# Fitting a minibinder to the helices of shikimate kinase

A helical protein surface that mixes small and greasy side chains with long charged ones poses two chemical problems. A binder must cover the nonpolar part closely, and it must accommodate charges that are otherwise content in water. Here that surface belonged to shikimate kinase from Eubacteriales, and the binder was an 81-residue miniprotein.

Target sequence: MKKKFGNIVLCGFMGSGKTTVGRLLAQAAGRKFVDMDSYIEDKEKMSVSEIFGRRGEGYFRKAETKAAGELSLQSGLVIAAGGGTVLNRVNADILKANGITVMLDASLDAVKCRLKGDSSRPLLREGGEKAVENLYAERRGAYAAAAELKVNADGAPETVARCVLKELRCGGA

Starting binder: MSEELLKELYDRVDEILEKVDLSNFTDEKYKRIKEEVKKEIAEFLKEHGVSPSKVKLNIASFESKNGSYFLLYYLEIRPDQ

The predicted pose of the binder on its target:
């Protein structure tokens, strides 16, 4: 059993429940919760939207790598990775160096349902629902490749969090 | 502490928590549940010659959207100190 992971990292598509489940995990495991997008926003003094608009995507991707490095130097965290963070293999490897990455694997239907109900996370509107479907299909393999553990995330947050905690028992030392 | 022993301890804690009635949840009920789990862990460790400081219980209660309560926990394995 592997009990020597410094951090627990959650990855998965938008709407997979990373923030909600992550907060439950942190409290249950006696850890601190960090949302990577919020962490970057605090450092940049701008929202992610403003960073993209004013500085561009390339700048944001560099900020992600910097954040991954900074957080990986800490321990006792539950980190909700941004939707694009682990698509970059460098970031995934940095986070894995002092942590264990868990994919919250939500079905496309669950993601669509959750995104419709969350006005703070608008759907990608250039192609509407089709754009979400295409992005989901494009990214799912990368999340799976970045993760050491995968948990079905279609259930209620409490059920998903419990499943994550049970999977972590098997990964302990 | 062996993996088999740790799995057995998790099974015992799971059994306690599966039987708990979380209706009419109060701070006093939570404290009683927490103490029962702590007591079971301590007894288990003593029975197997393991230091009581070897395992730390992390446990928390949560209120779901519908107002019902649930518990989540994780056993932290500590160095021999």

All structures and effects on binding below are a model's predictions, presumably reasonable, and none was measured.

At the start, binder strand residues N58, A60, F62, F70, L72 and Y74 covered a patch that included target L24, Q27, A28, A29 and L165. Binder Y10, D14 and Y73 gathered around target R169. Each mutant was made from, and compared with, the working design, meaning the best one so far.

## 1. E3D/F70V/Y73F

The E3D/F70V/Y73F mutant looked like a far worse binder than the starting design in the prediction. Binder F70 had rested against target L24 and E158, Y73 had hydrogen-bonded to target R169, and E3 had only grazed the target. Valine offers less surface than phenylalanine, and Y73F removes a hydroxyl. Either loss could have mattered, but the mutant could not be placed reliably on the target.

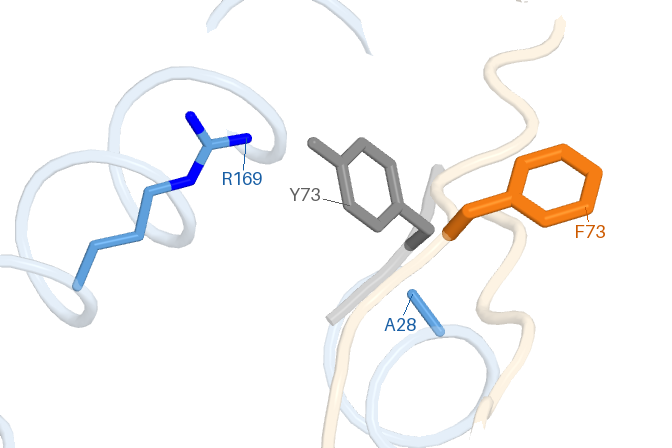
Y73F laid onto the earlier pose near target A28 and R169, with the old side chain gray, the new one orange and target residues blue. The close-ups each come from a single predicted structure, whose polar contacts are dashed; some don't hold up in repeat predictions, and the text doesn't count them.

## 2. Y10D/N58V/S64K

Y10D/N58V/S64K appeared to impair predicted binding severely. The helix residue Y10 had lain against target R169, while on the first strand N58 met target A29 and S64 brushed target E158. Aspartate and lysine might seem good partners for R169 and E158, but no dependable complex emerged. Losing the ring at binder position 10 was one possible cause.

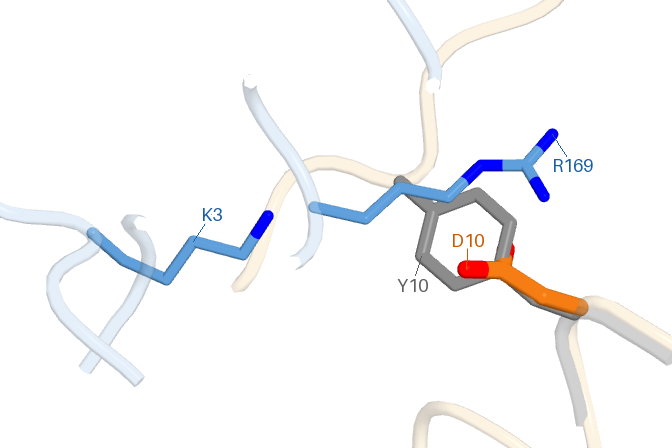
Y10D laid onto the earlier pose, with target K3 and R169.

## 3. N58G/Y73F/I77P

With N58G/Y73F/I77P on the binder, computed binding was far down, and the binding position became uncertain. Glycine removed the side chain that had met target A29, and phenylalanine could not reproduce Y73's hydrogen bond to target R169. Binder I77 had no consistent target contact, but proline there may have disturbed the second strand.

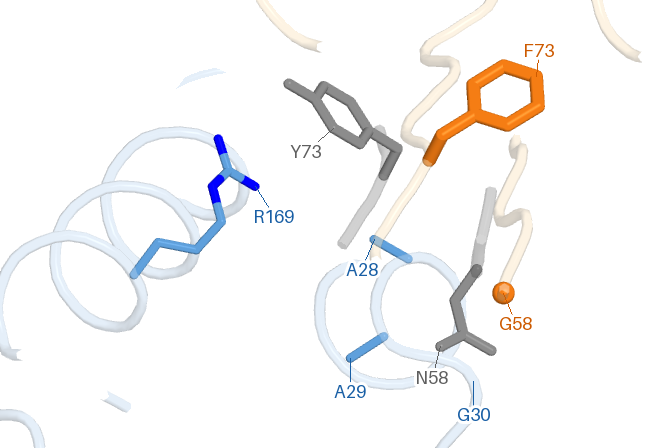
Y73F and N58G, with target A28, A29, G30 and R169.

## 4. E3M/D14H/L75I

The change E3M/D14H/L75I left the binder's predicted hold much looser. Binder D14 had formed a salt bridge with target R169, which a mostly neutral histidine would not replace. E3 and L75 had made little or no contact. The lost charge was therefore a plausible culprit, although no trustworthy pose was available to support that.

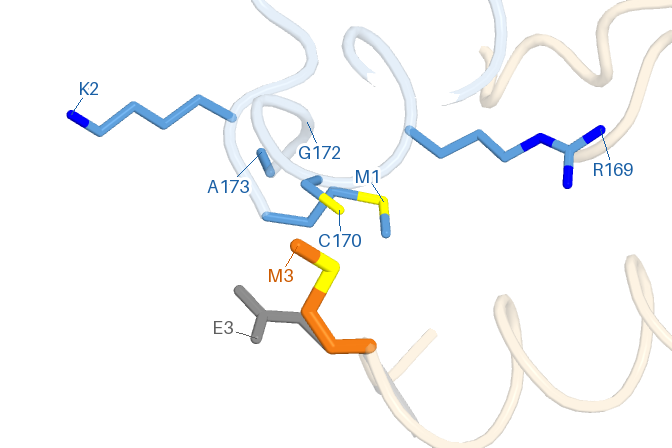
E3M laid onto the earlier pose, with target residues including M1, C170 and G172.

## 5. Y10F/Y74P/I77V

In silico, the affinity of Y10F/Y74P/I77V declined sharply, and the model settled on no convincing complex. Binder Y74 had covered target A29, L165 and L168. Proline lacks the backbone NH used in strand pairing, so it may have distorted that stretch. Y10F, beside target R169, and I77V, outside the contacts, were chemically milder but could not be judged separately.

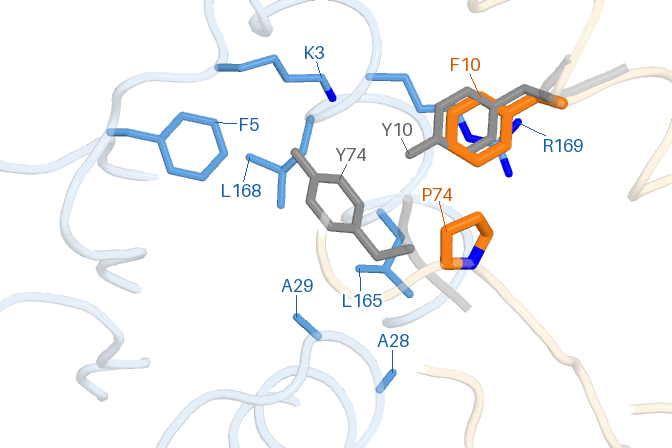
Y74P and Y10F laid onto the earlier pose, with target residues including A29, L165, L168 and R169.

## 6. N58R

Given N58R alone, the binder was expected to bind much less strongly. Asparagine had sat against target A29, and with arginine the binder had no well-defined placement. Valine and glycine here had also appeared in losing mutants, so this spot may suit asparagine's particular combination of modest size and polarity. The starting design remained the working design.

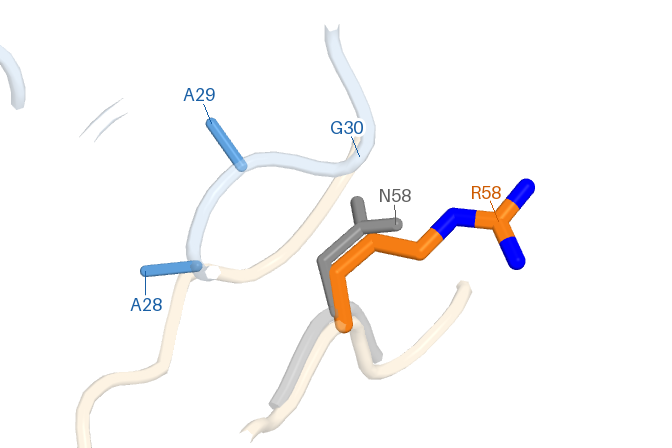
N58R laid onto the earlier pose, with target A28, A29 and G30.

## 7. Y10F/S64R/Y74D

The Y10F/S64R/Y74D mutant looked like a better binder in the model and became the working design. Where serine had only brushed target E158, binder R64 formed a salt bridge. F10 still lay against target R169, so that contact did not need a hydroxyl. D74 kept contact with target A29 and L165 but lost L168, and binder N58 gained a hydrogen bond to the backbone of A29.

The new charge pair is an attractive explanation, but the substitutions came together, and lysine at position 64 had been part of a losing mutant.

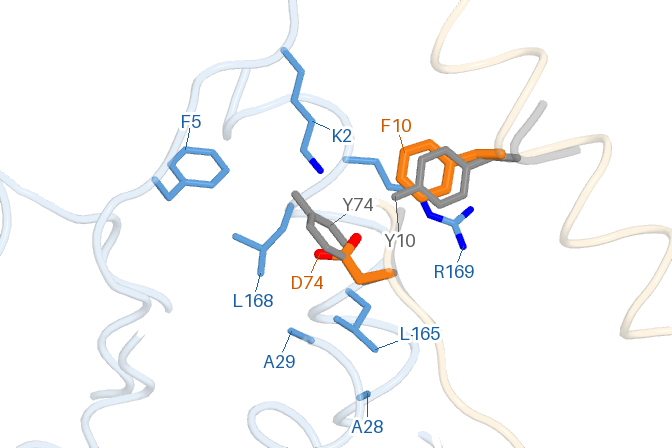
Y74D and Y10F, with target residues including A29, L165, L168 and R169.

## 8. E3M/D14E/Y73L

E3M/D14E/Y73L appeared to weaken modelled binding greatly, leaving no reliable pose. Binder E3 had been marginal, whereas D14 and Y73 both engaged target R169. Glutamate keeps the charge but lengthens the reach, and leucine's side chain cannot hydrogen-bond. Together they may have upset the arrangement around that arginine.

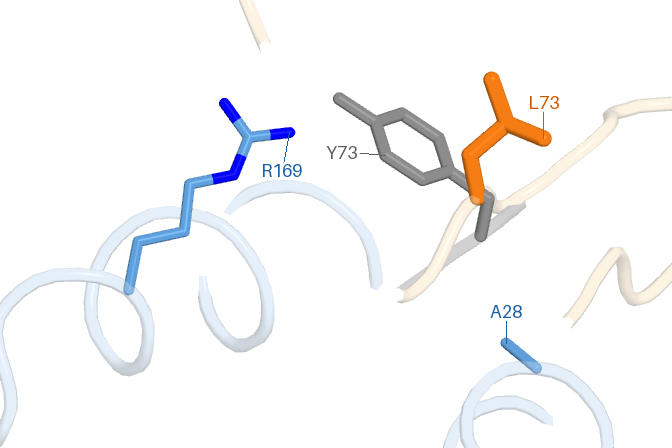
Y73L laid onto the earlier pose, with target A28 and R169.

## 9. I59G

With I59G on the binder, predicted binding fell steeply, and the complex was no longer well defined. Binder I59 had only skimmed target A28, so its contacts did not explain the result. Isoleucine favors strands and glycine makes them flexible, which suggests that I59 supported the binder's own structure.

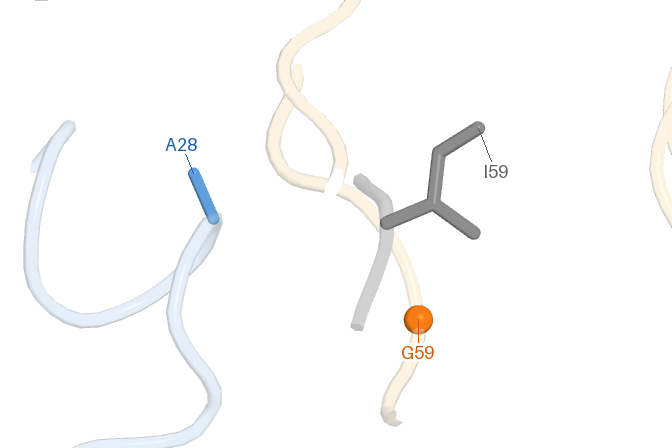
I59G laid onto the earlier pose, beside target A28.

## 10. K7R

The change K7R made the binder's computed hold tighter, and it was carried forward. Lysine had made no consistent target contact. Arginine formed a salt bridge with target E167, lay against C170 and hydrogen-bonded to its backbone. The charge was unchanged, so the gain probably reflected arginine's longer reach and broad, hydrogen-bonding tip.

The pose also shifted. Binder L6 now met target R169 and C170, and F10 reached target K166. The hydrogen bonds from binder N58 to target A29 and from binder L71 to target R162 disappeared. Binder D14 gave up target R169 and, like D11, paired with K166.

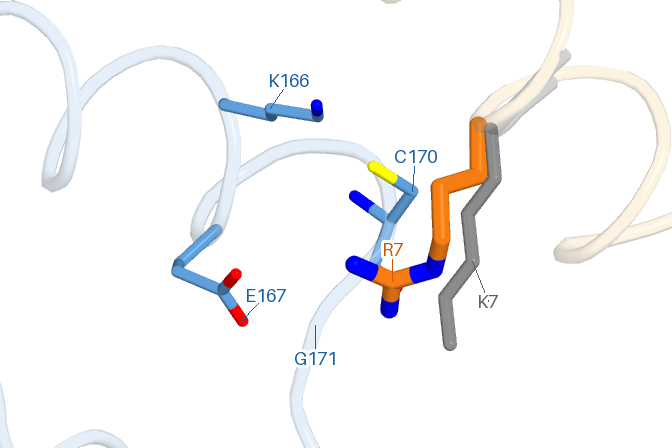
K7R with the old binder laid onto the new pose, beside target K166, E167, C170 and G171.

## 11. N58G/F70V/L71I

In silico, the affinity of N58G/F70V/L71I dropped far below that of the working design. Binder G58 only grazed target A28, where asparagine had rested on A29. V70 kept target E158 but lost L24, and binder position 71 still had no regular contact.

Elsewhere, binder L72 traded target A28 for E158, and binder L75 lost its backbone hydrogen bond to target R169. A new salt bridge from binder E76 to R169 did not rescue the mutant, perhaps because the nonpolar patch was less well covered.

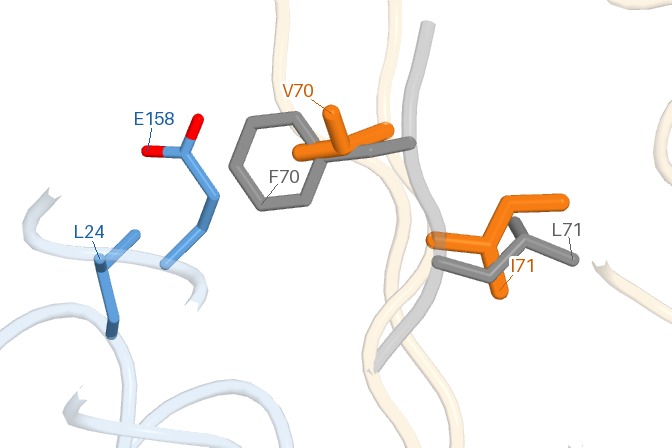
F70V and L71I, with target L24 and E158.

## 12. D11K/S61G/R78K

Edited by D11K/S61G/R78K, the binder was predicted to bind far less strongly and could not be positioned with confidence. Binder D11 had paired with target K166, so lysine would turn attraction into repulsion. S61 had only brushed target Q27 and R78 had no lasting contact, though glycine could also have loosened the first strand.

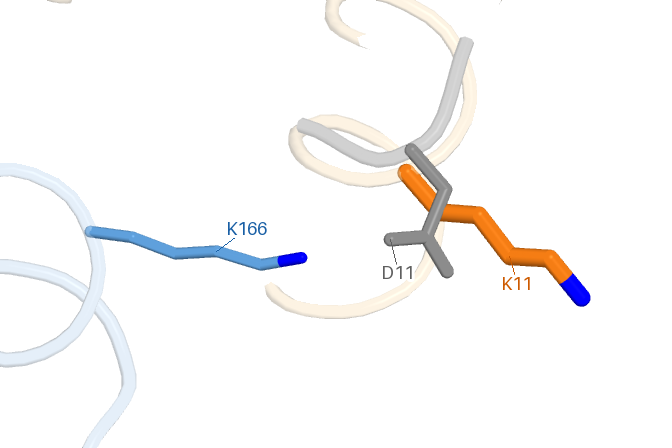
D11K laid onto the earlier pose, beside target K166.

## 13. I59W/R64L/F70H

The I59W/R64L/F70H mutant looked like a far poorer binder in the prediction, with no credible pose. Leucine could not keep binder R64's salt bridge to target E158, and histidine put a more polar ring where F70 had covered target L24. Tryptophan, like glycine before it, may have been a poor structural substitute for binder I59.

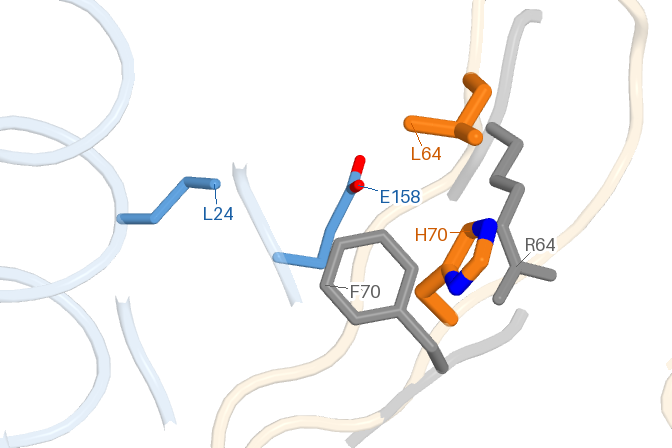
F70H and R64L, with target L24 and E158.

## 14. E3L/D14W/F62L

E3L/D14W/F62L appeared to damage computed binding badly, and its placement was unresolved. Tryptophan removed the charge that binder D14 had offered target K166. Leucine replaced the F62 ring that had spanned target L24 and Q27, while binder E3 had been peripheral. Both a charge pair and nonpolar contact may have suffered.

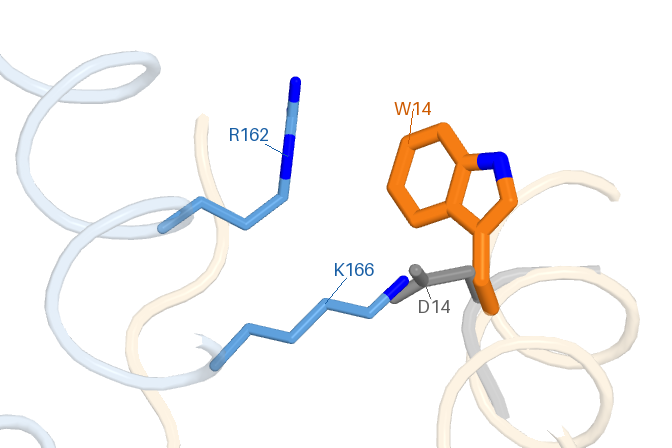
D14W laid onto the earlier pose, with target R162 and K166.

## 15. E3R/I16F/V20Q

With E3R/I16F/V20Q on the binder, predicted binding was up, and this became the working design. Binder E3 had only skimmed target C170 and G171. Arginine hydrogen-bonded to the backbone of target M1 and rested against A173. Binder positions 16 and 20 had no consistent target contact before or after. R3 was thus the likeliest contributor, though indirect effects of the other two could not be excluded.

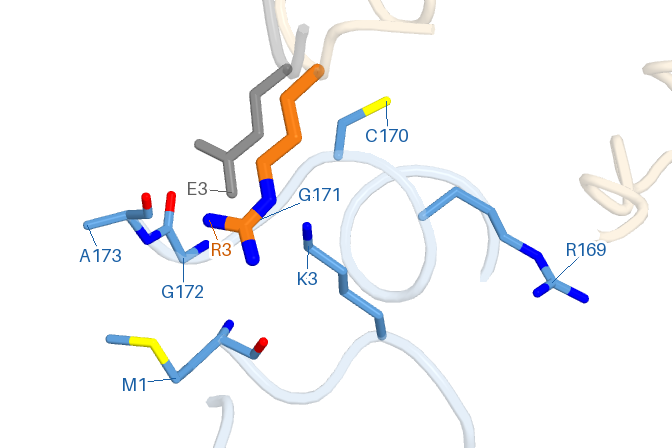
E3R, with target residues including M1, C170, G171 and A173.

## The best design

Mutant 15 was the best overall, with a confidently modelled interface and far better predicted binding than the start. It carried E3R/K7R/Y10F/I16F/V20Q/S64R/Y74D.

Final binder: MSRELLRELFDRVDEFLEKQDLSNFTDEKYKRIKEEVKKEIAEFLKEHGVSPSKVKLNIASFERKNGSYFLLYDLEIRPDQ

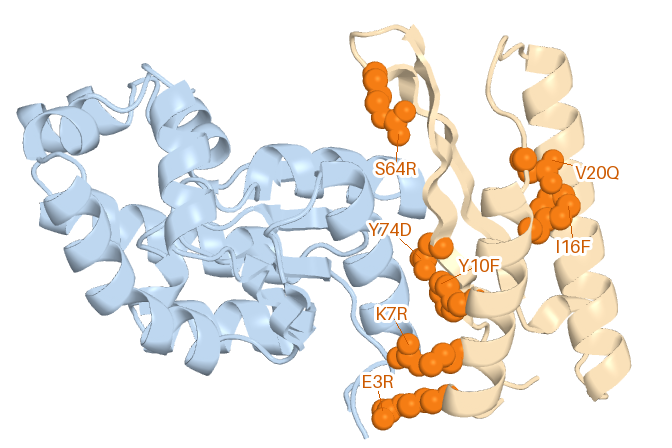
The final complex, with the target pale blue, the binder pale orange and side chains that differ from the start as orange spheres.

## What this target wants from a binder

The predictions favored nonpolar cover from the strands: binder A60, F62, F70 and L72 over target L24, Q27 and A28, with N58 beside A29. On the helix, binder L6 and F10 lay against target R169 and C170.

Around these, they favored complementary charges: binder D11 and D14 facing target K166, D74 facing R169, R64 facing E158 and R7 facing E167, despite its closeness to K166. Binder R3 reached the target's chain ends, and the backbone of binder L75 hydrogen-bonded to R169.

The clearest things to avoid were arginine at binder position 58 and glycine at 59, each tested alone. Mutants that put proline in a strand, replaced F62, F70 or Y73, or altered D11 or D14 were also predicted to bind far worse, although those substitutions were only seen in combination.